# Editing an antibody Fv against thioredoxin

Thioredoxin is a small redox protein that uses a pair of cysteines to reduce disulfides in other proteins.

Target sequence: MSDLIINTTDANFDQDVLQSDVPVLVDFWATWCGPCKAIAPILEDLATEYQGKVKIVKVDVDNNPQAASRFGIRNIPTLFVFKGGEKVDSVMGLQPKAELAKVLDKHL

The binder is an antibody Fv with a heavy chain (HC) and a light chain (LC).

Starting design: VH: EVQLVQSGAEVKKPGSSVKVSCKASGYTFTTYAISWVRQAPGQGLEWMGEIFAYVDDTYYAQKFQGRVTITADESTSTAYMELSSLRSEDTAVYYCARSLNDLQFSALYWGQGTLVTVSS VL: NFMLTQPHSVSESPGKTVTISCTRSSGSNGFSYVQWYQQRPGSAPTTVIYRDSERPSGVPDRFSGSIDSSSNSASLTISGLKTEDEADYYCQSLDSKQKSGVFGGGTKLTVL

Predicted starting complex, target first:
Amino acid sequence: MSDLIINTTDANFDQDVLQSDVPVLVDFWATWCGPCKAIAPILEDLATEYQGKVKIVKVDVDNNPQAASRFGIRNIPTLFVFKGGEKVDSVMGLQPKAELAKVLDKHL
Amino acid sequence: EVQLVQSGAEVKKPGSSVKVSCKASGYTFTTYAISWVRQAPGQGLEWMGEIFAYVDDTYYAQKFQGRVTITADESTSTAYMELSSLRSEDTAVYYCARSLNDLQFSALYWGQGTLVTVSS
Amino acid sequence: NFMLTQPHSVSESPGKTVTISCTRSSGSNGFSYVQWYQQRPGSAPTTVIYRDSERPSGVPDRFSGSIDSSSNSASLTISGLKTEDEADYYCQSLDSKQKSGVFGGGTKLTVL
Repeated sequence: MSDLIINTTDANFDQDVLQSDVPVLVDFWATWCGPCKAIAPILEDLATEYQGKVKIVKVDVDNNPQAASRFGIRNIPTLFVFKGGEKVDSVMGLQPKAELAKVLDKHL
Repeated sequence: EVQLVQSGAEVKKPGSSVKVSCKASGYTFTTYAISWVRQAPGQGLEWMGEIFAYVDDTYYAQKFQGRVTITADESTSTAYMELSSLRSEDTAVYYCARSLNDLQFSALYWGQGTLVTVSS
Repeated sequence: NFMLTQPHSVSESPGKTVTISCTRSSGSNGFSYVQWYQQRPGSAPTTVIYRDSERPSGVPDRFSGSIDSSSNSASLTISGLKTEDEADYYCQSLDSKQKSGVFGGGTKLTVL
């Protein structure tokens, strides 16, 4: 819903994530995933709070299987932090906003 | 520690309904799904359905669609499974199980089981 | 719908190693971590392996899990077999298309 969150695709993943000039939090999700739905409002808050500092990108794994396969995604929600084109951190499963903020802060 | 405590055994007549409860403790109820699994005497495990209470997401195995209703009460951290139009082949032990928070339709912790006997 | 196939029974002597197989009838879509459950007679199941190879707290390291992508199968291996390991063992995986959990038919392990 937010204009701040990017819903990337297999085709755009490199541009949206790997070539970003700020750290990127990537959320791998699917429409059948209840915990993924629970994390969505947290990501909206973080997108606002970290505007200009961190880019938040979502990957629907059902519609973008190449991105999911490329990074070995076997469980959702899975969140990766990319910096300078490399994965520098990961978080598995539903987490409180404060814990996600701590992860993002480590990579600013 | 995570605990799932189920309601006691029930004896039912064909055509009636049963509602089994599963009270969860030791974790934040809304961060994990609860699955329901049954086991008929001498048989294997059979997945029935699942609820993720925070967003009220429910999923049912095709075999039980239309007869099973899975609900949850966040205020008491309790999940419920109701099976209607009971038949003798519904005689089974019914288990609740808590998933991993990043892998739905799985089980990490199990309830003690509730025997439901349907006498025909 | 896919199926998970296990041998109906296996047996082995105390101190030896047993392997229980779990074969998927069709390919997974990449989200199909395999869990293994142990069920002793008269008891509820317990989880002994999740995410292919991870052990919950309290499960001894003589229980191990592995997968073989080329044969679309998983294995539960129990080394140093003890009489208390005599149980039924079930594998389980996610079917994301049906949005359901799928169990194997179960394997009865007898420790002779």

The site surrounds the target's W32 and C33. It includes the helix running through G34, P35, K37 and A38, the loop bearing R74, N75 and I76, and the stretch around M92 and L94.

Binder residues carry an HC or LC label, and unlabeled residues belong to the target. Numbering is sequential along each chain and follows no antibody scheme. All structures here are computed, so every effect on binding is a prediction, not a measurement. Each design is built on the best one so far, called the reference.

## 1. HC Y59A

HC Y59, in CDR-H2, lies against W32 and hydrogen-bonds to its backbone. The takeaway for HC Y59A is that predicted binding deteriorates, so the starting design remains the reference. Alanine makes no lasting contact, and small gains by neighboring residues apparently cannot replace the tyrosine.

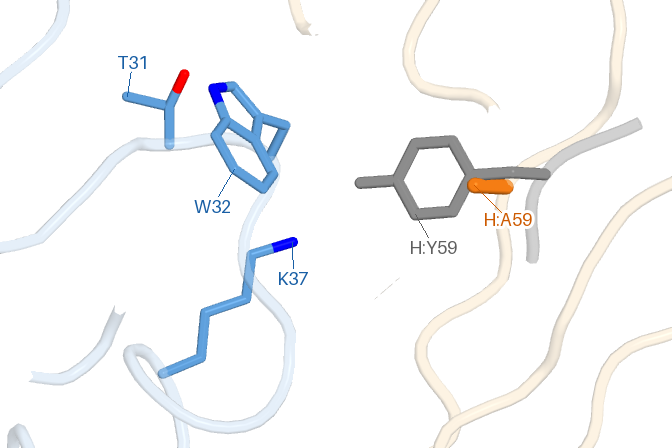
HC Y59A near T31, W32 and K37, with the old side chain gray, the new one orange and target residues blue. Throughout, dashed lines are the polar contacts of just the one model drawn; the text follows the consensus of the predictions, so the two can differ.

## 2. HC D57E and LC K99R

HC D57 in CDR-H2 forms a salt bridge with K37, while LC K99 in CDR-L3 rests on W32. What these charge-preserving edits do to predicted binding is weaken it sharply, and both are dropped. The binder cannot be placed with confidence, so contacts offer no explanation and neither edit can be singled out.

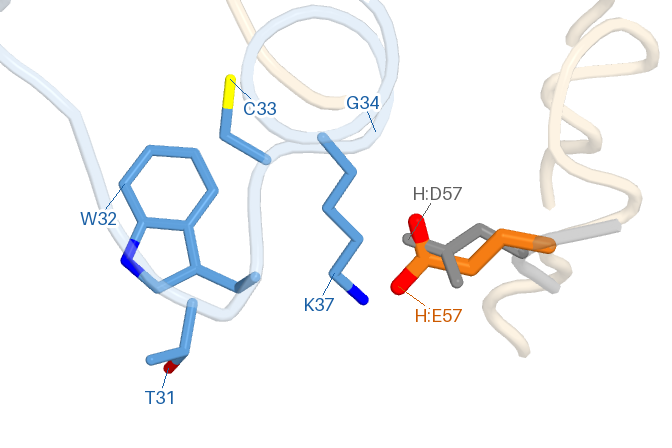
HC D57E, laid onto the reference pose, near W32, G34 and K37.

## 3. HC T31W

HC T31 in CDR-H1 touches L94. With tryptophan here, the binder is predicted to hold the target more firmly, and this design becomes the reference. The indole reaches across L94, Q95 and P96, probably burying loop surface that threonine is too small to cover.

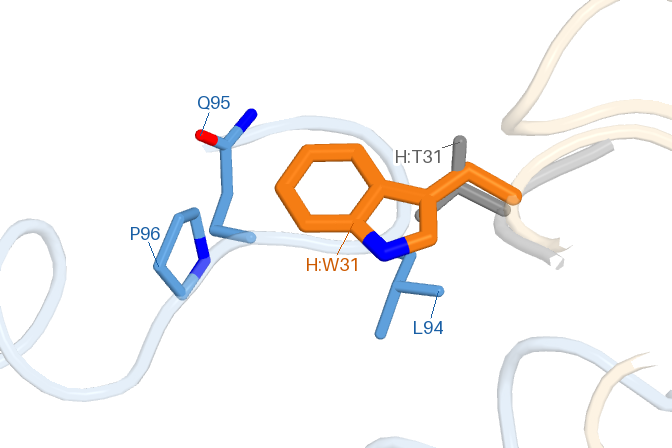
HC T31W beside L94, Q95 and P96.

## 4. LC G30D and LC S96Y

LC G30 in CDR-L1 grazes R74, and LC S96 in CDR-L3 contacts W32. Against the reference, the pair likely ties on predicted binding and is not kept. The tyrosine retains W32 and hydrogen-bonds to the R74 backbone, while the aspartate finds no steady partner. The edits may each be neutral, or they may cancel.

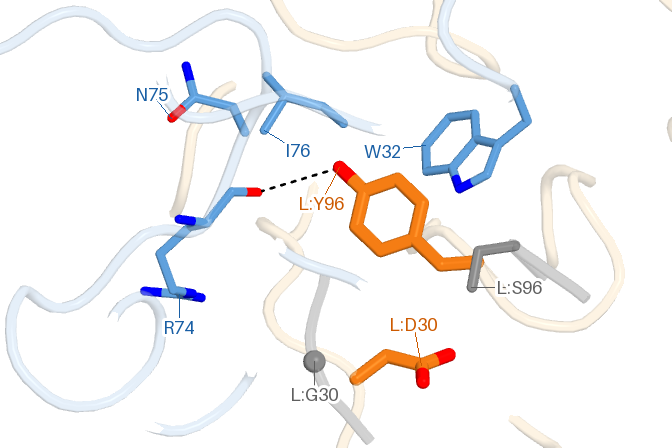
LC S96Y and LC G30D with W32, R74, N75 and I76.

## 5. LC S32G and LC P56L

LC S32 in CDR-L1 hydrogen-bonds to R74 through its own backbone; LC P56 in CDR-L2 has no regular target contact. The takeaway for this pair is that predicted binding improves, and both edits join the reference.

Glycine keeps that bond and adds one between its backbone and that of R74. HC L103 gains W32 and C33, although HC D102 loses I76 and M92, and HC Q104 loses C33. Glycine's flexibility is a plausible cause, since the leucine stays off the target, but neither edit is tested alone.

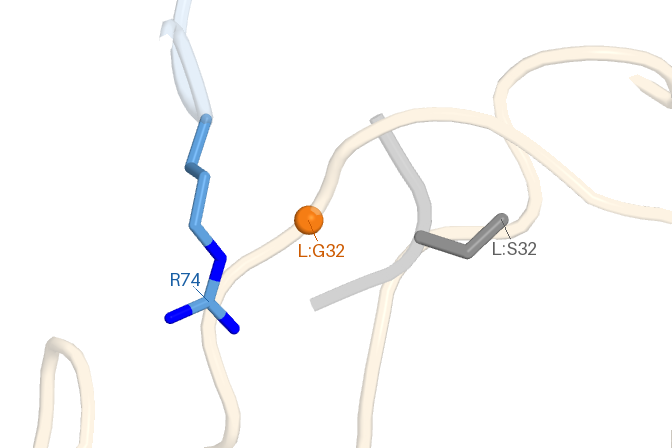
LC S32G beside R74.

## 6. HC V55Y and HC Y59W

In CDR-H2, HC V55 sits against G34 and K37, while HC Y59 covers W32 and now bonds to the backbones of W32 and G34. What the two enlargements do to modeled binding is weaken it, so the reference stands. HC Y55 contacts K37 and A38 and bonds to the K37 backbone, but leaves G34. HC W59 touches W32 without either hydrogen bond. Either edit could be responsible.

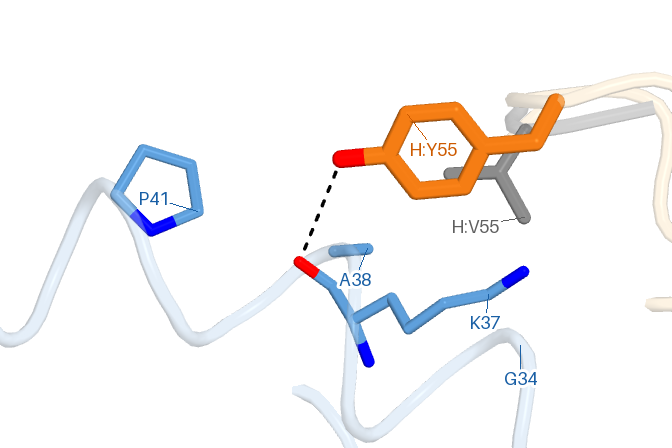
HC V55Y with G34, K37, A38 and P41.

## 7. HC V55I and LC K97S

HC V55, on G34 and K37, gains a carbon, and LC K97, a CDR-L3 residue without steady target contact, loses its charge. With these edits, the binder is expected to hold less firmly, and neither is kept. Isoleucine touches the same residues as valine, and serine adds nothing, so the contacts leave the loss unexplained.

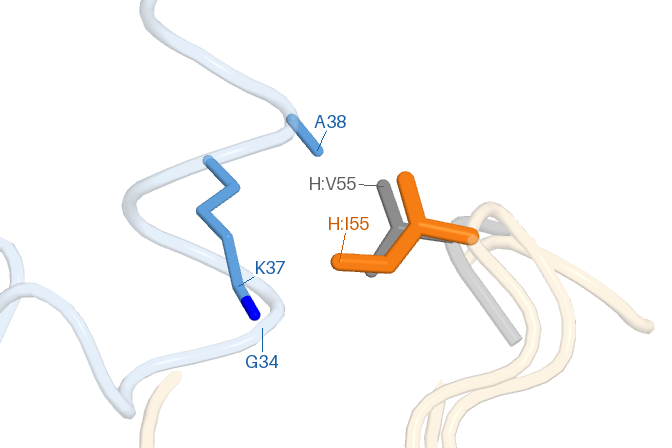
HC V55I with G34, K37 and A38.

## 8. HC Y59Q

This edit puts an amide in place of the ring that lies on W32 and bonds to the W32 and G34 backbones. Against the reference, HC Y59Q likely loses on predicted binding and is set aside. Glutamine keeps the bond to W32 but gives up the packing and the bond to G34. Taken with HC Y59A, this suggests that the ring matters.

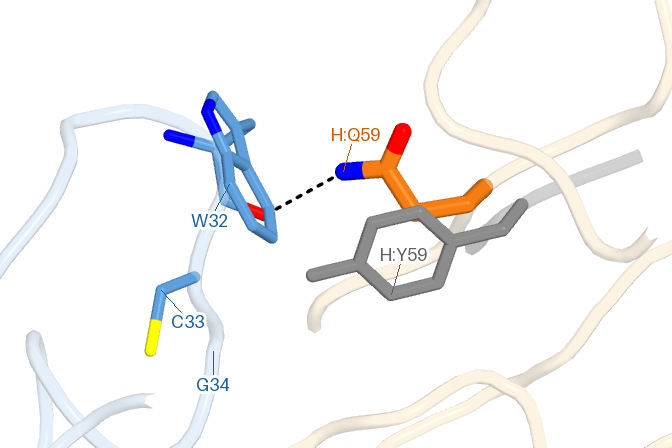
HC Y59Q near W32, C33 and G34.

## 9. HC F105Y

HC F105 in CDR-H3 only brushes W32 in the reference. The takeaway for adding a hydroxyl is that computed binding deteriorates, so phenylalanine stays. Tyrosine touches W32 just as lightly, while HC Y59 loses its bond to G34. The cost may be indirect, but the contacts do not settle it.

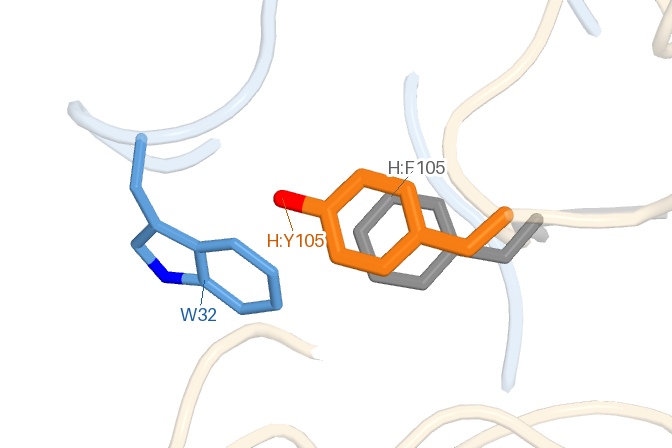
HC F105Y beside W32.

## 10. LC Y33P

LC Y33 in CDR-L1 spreads over R74, N75 and M92. What proline does to predicted binding is strengthen it, and the edit enters the reference.

Proline touches only R74, but HC D102 recovers M92 and its backbone bond with I76, and HC N101 reaches P35. Meanwhile, HC Y59 loses both hydrogen bonds, and HC N101 loses a backbone bond with L94. Removing the bulky ring may let CDR-H3 settle more favorably against the target.

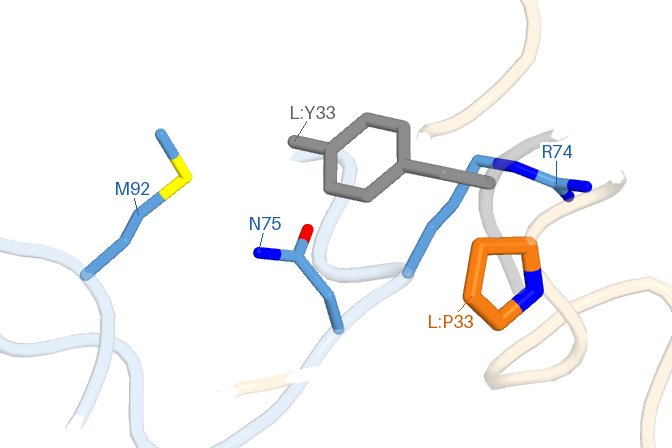
LC Y33P with R74, N75 and M92.

## 11. HC D57G

HC D57 now contacts G34 and bonds to its backbone, besides pairing with K37. With glycine here, the modeled binder holds less firmly, and the edit is dropped. All of these contacts vanish, as does a bond from HC Q104 to I76. The carboxylate probably anchors CDR-H2 at the start of the helix.

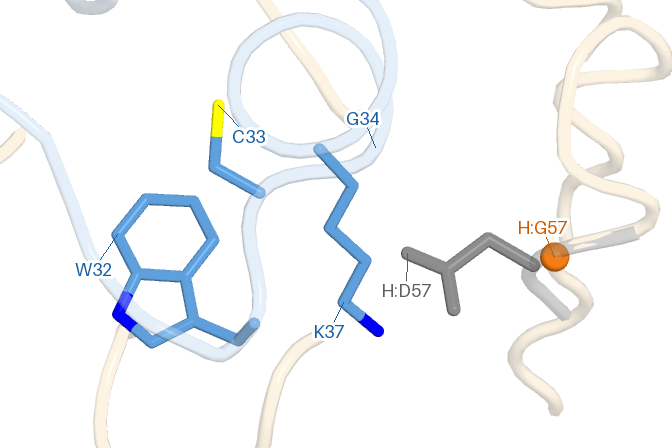
HC D57G near W32, C33, G34 and K37.

## 12. HC D102E

HC D102 in CDR-H3 touches N75 and M92, hydrogen-bonds to N75 and shares a backbone bond with I76. Against the reference, HC D102E is predicted to tie, so aspartate stays. Glutamate retains only the M92 contact, suggesting that those particular hydrogen bonds are dispensable.

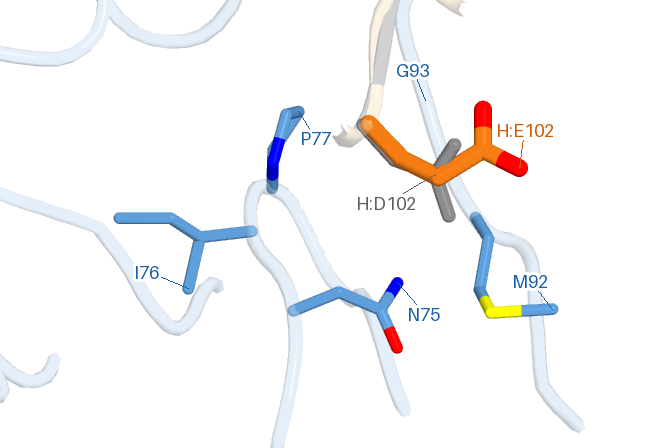
HC D102E with N75, I76 and M92.

## 13. HC D102I

The same aspartate, engaged with N75, I76 and M92, now becomes branched and nonpolar. The takeaway for HC D102I is that predicted binding deteriorates greatly, and the edit is discarded.

Isoleucine contacts N75, M92 and G93 and keeps the I76 bond, but loses the bond to N75. HC D57 also lets go of G34, and HC N101 of P35. Because glutamate loses the N75 bond without penalty, the likelier cause is the missing charge or the branched shape.

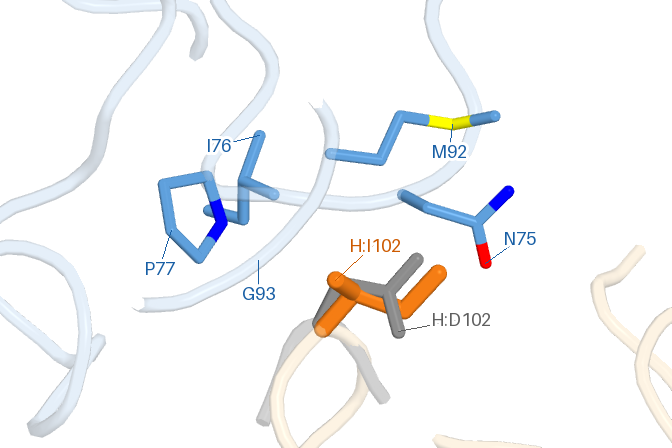
HC D102I with N75, I76, M92 and G93.

## 14. LC S96R

LC S96 sits against W32. What arginine does to predicted binding is leave it about as it is, and the reference is unchanged. The W32 contact persists, and LC F31 meets R74 more fully. As with tyrosine earlier, the position seems to accept a large side chain without rewarding it.

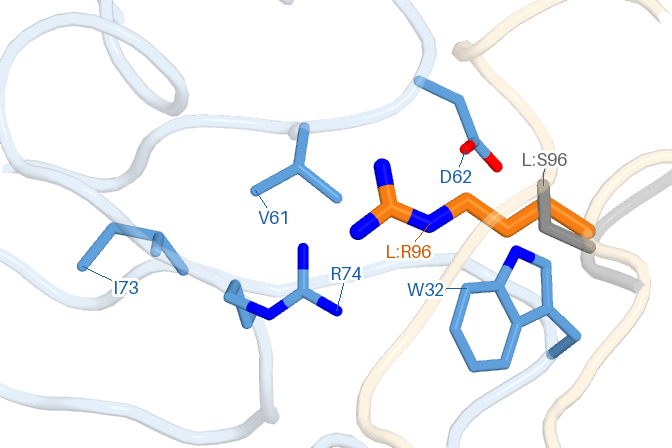
LC S96R near W32, D62 and R74.

## 15. LC F31V

LC F31 in CDR-L1 only skims R74 in the reference. With valine, the binder is expected to hold about as firmly, and the edit is not adopted. Valine nestles against W32, V61, I73 and I76, while HC D102 loses its bond with I76. The new packing may merely offset shifts elsewhere.

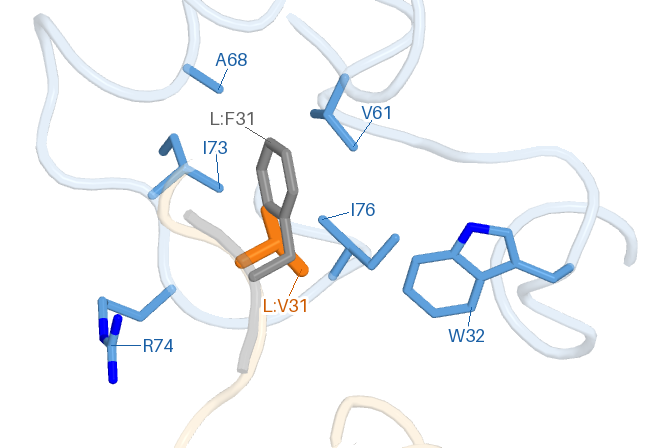
LC F31V with W32, V61, I73, R74 and I76.

## 16. HC F52G and HC Q104F

HC F52 in CDR-H2 covers G34, P35 and A38. HC Q104 in CDR-H3 contacts W32 and C33 and bonds to the I76 backbone. Against the reference, this pair is predicted to lose by a wide margin and is dropped.

Glycine no longer engages the helix, although HC Y54 gains G34 and P35. The new phenylalanine touches C33, P35 and I76 but lacks the hydrogen bond. Both losses could matter, and their shares cannot be separated.

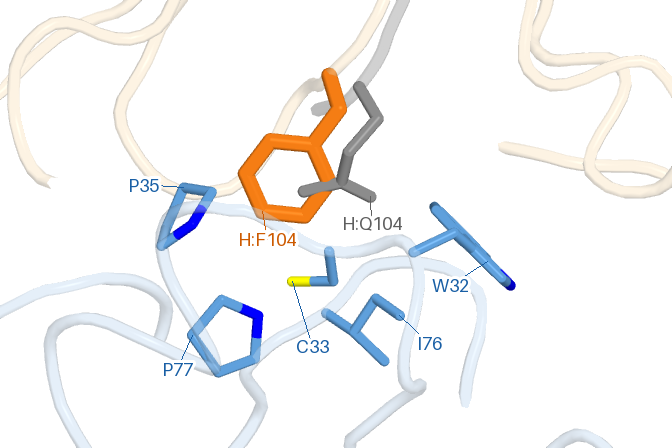
HC Q104F with W32, C33, P35 and I76.

## 17. LC F31R

LC F31, in light contact with R74, takes on a positive charge. The takeaway for LC F31R is that predicted binding holds steady, so the reference stands. Arginine also just grazes R74, and HC D102 loses its I76 bond. Alongside the valine result, this points to a permissive position.

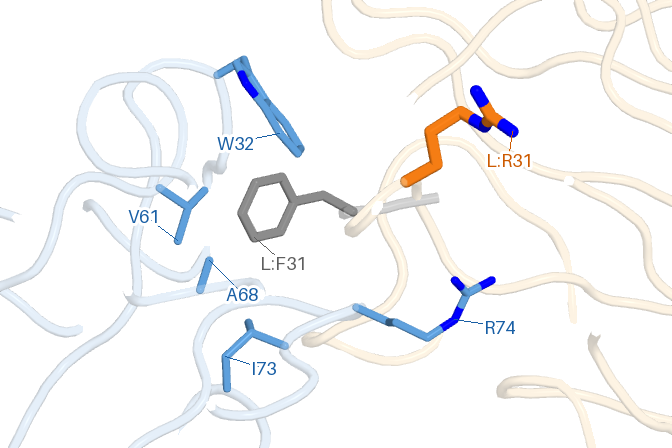
LC F31R near W32, V61, I73 and R74.

## What thioredoxin asks of a binder

The best design is design 10, which carries HC T31W, LC S32G, LC Y33P and LC P56L. Its predicted binding is far better than that of the starting design, and its interface is modeled with confidence.

Final design: VH: EVQLVQSGAEVKKPGSSVKVSCKASGYTFTWYAISWVRQAPGQGLEWMGEIFAYVDDTYYAQKFQGRVTITADESTSTAYMELSSLRSEDTAVYYCARSLNDLQFSALYWGQGTLVTVSS VL: NFMLTQPHSVSESPGKTVTISCTRSSGSNGFGPVQWYQQRPGSAPTTVIYRDSERLSGVPDRFSGSIDSSSNSASLTISGLKTEDEADYYCQSLDSKQKSGVFGGGTKLTVL

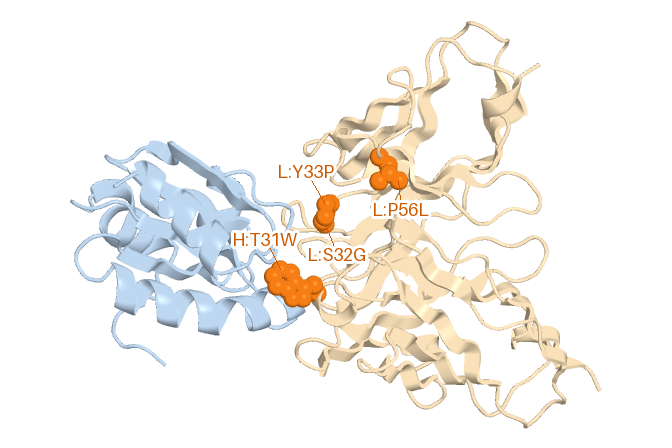
The final complex, with the target pale blue, the binder pale orange and side chains that differ from the start as orange spheres.

The predictions favor a broad aromatic side chain at HC 31 over L94, Q95 and P96, tyrosine at HC 59 against W32, and aspartate at HC 57 facing G34 and K37. They also favor an acid, either aspartate or glutamate, at HC 102 near M92, and phenylalanine over tyrosine at HC 105. Beside R74, which pairs with LC D52, they favor a compact CDR-L1, with proline at LC 33 and possibly glycine at LC 32, an edit tested only with LC P56L.

Paired edits argue more tentatively for keeping HC F52 and HC V55 on the helix and HC Q104 at the I76 backbone. LC 31 and LC 96 tolerate varied side chains without predicted gain. The changes that the predictions most clearly discourage are stripping away the ring at HC 59 or the acid at HC 57, and trading the acid at HC 102 for a branched nonpolar group, even one that touches more of the target.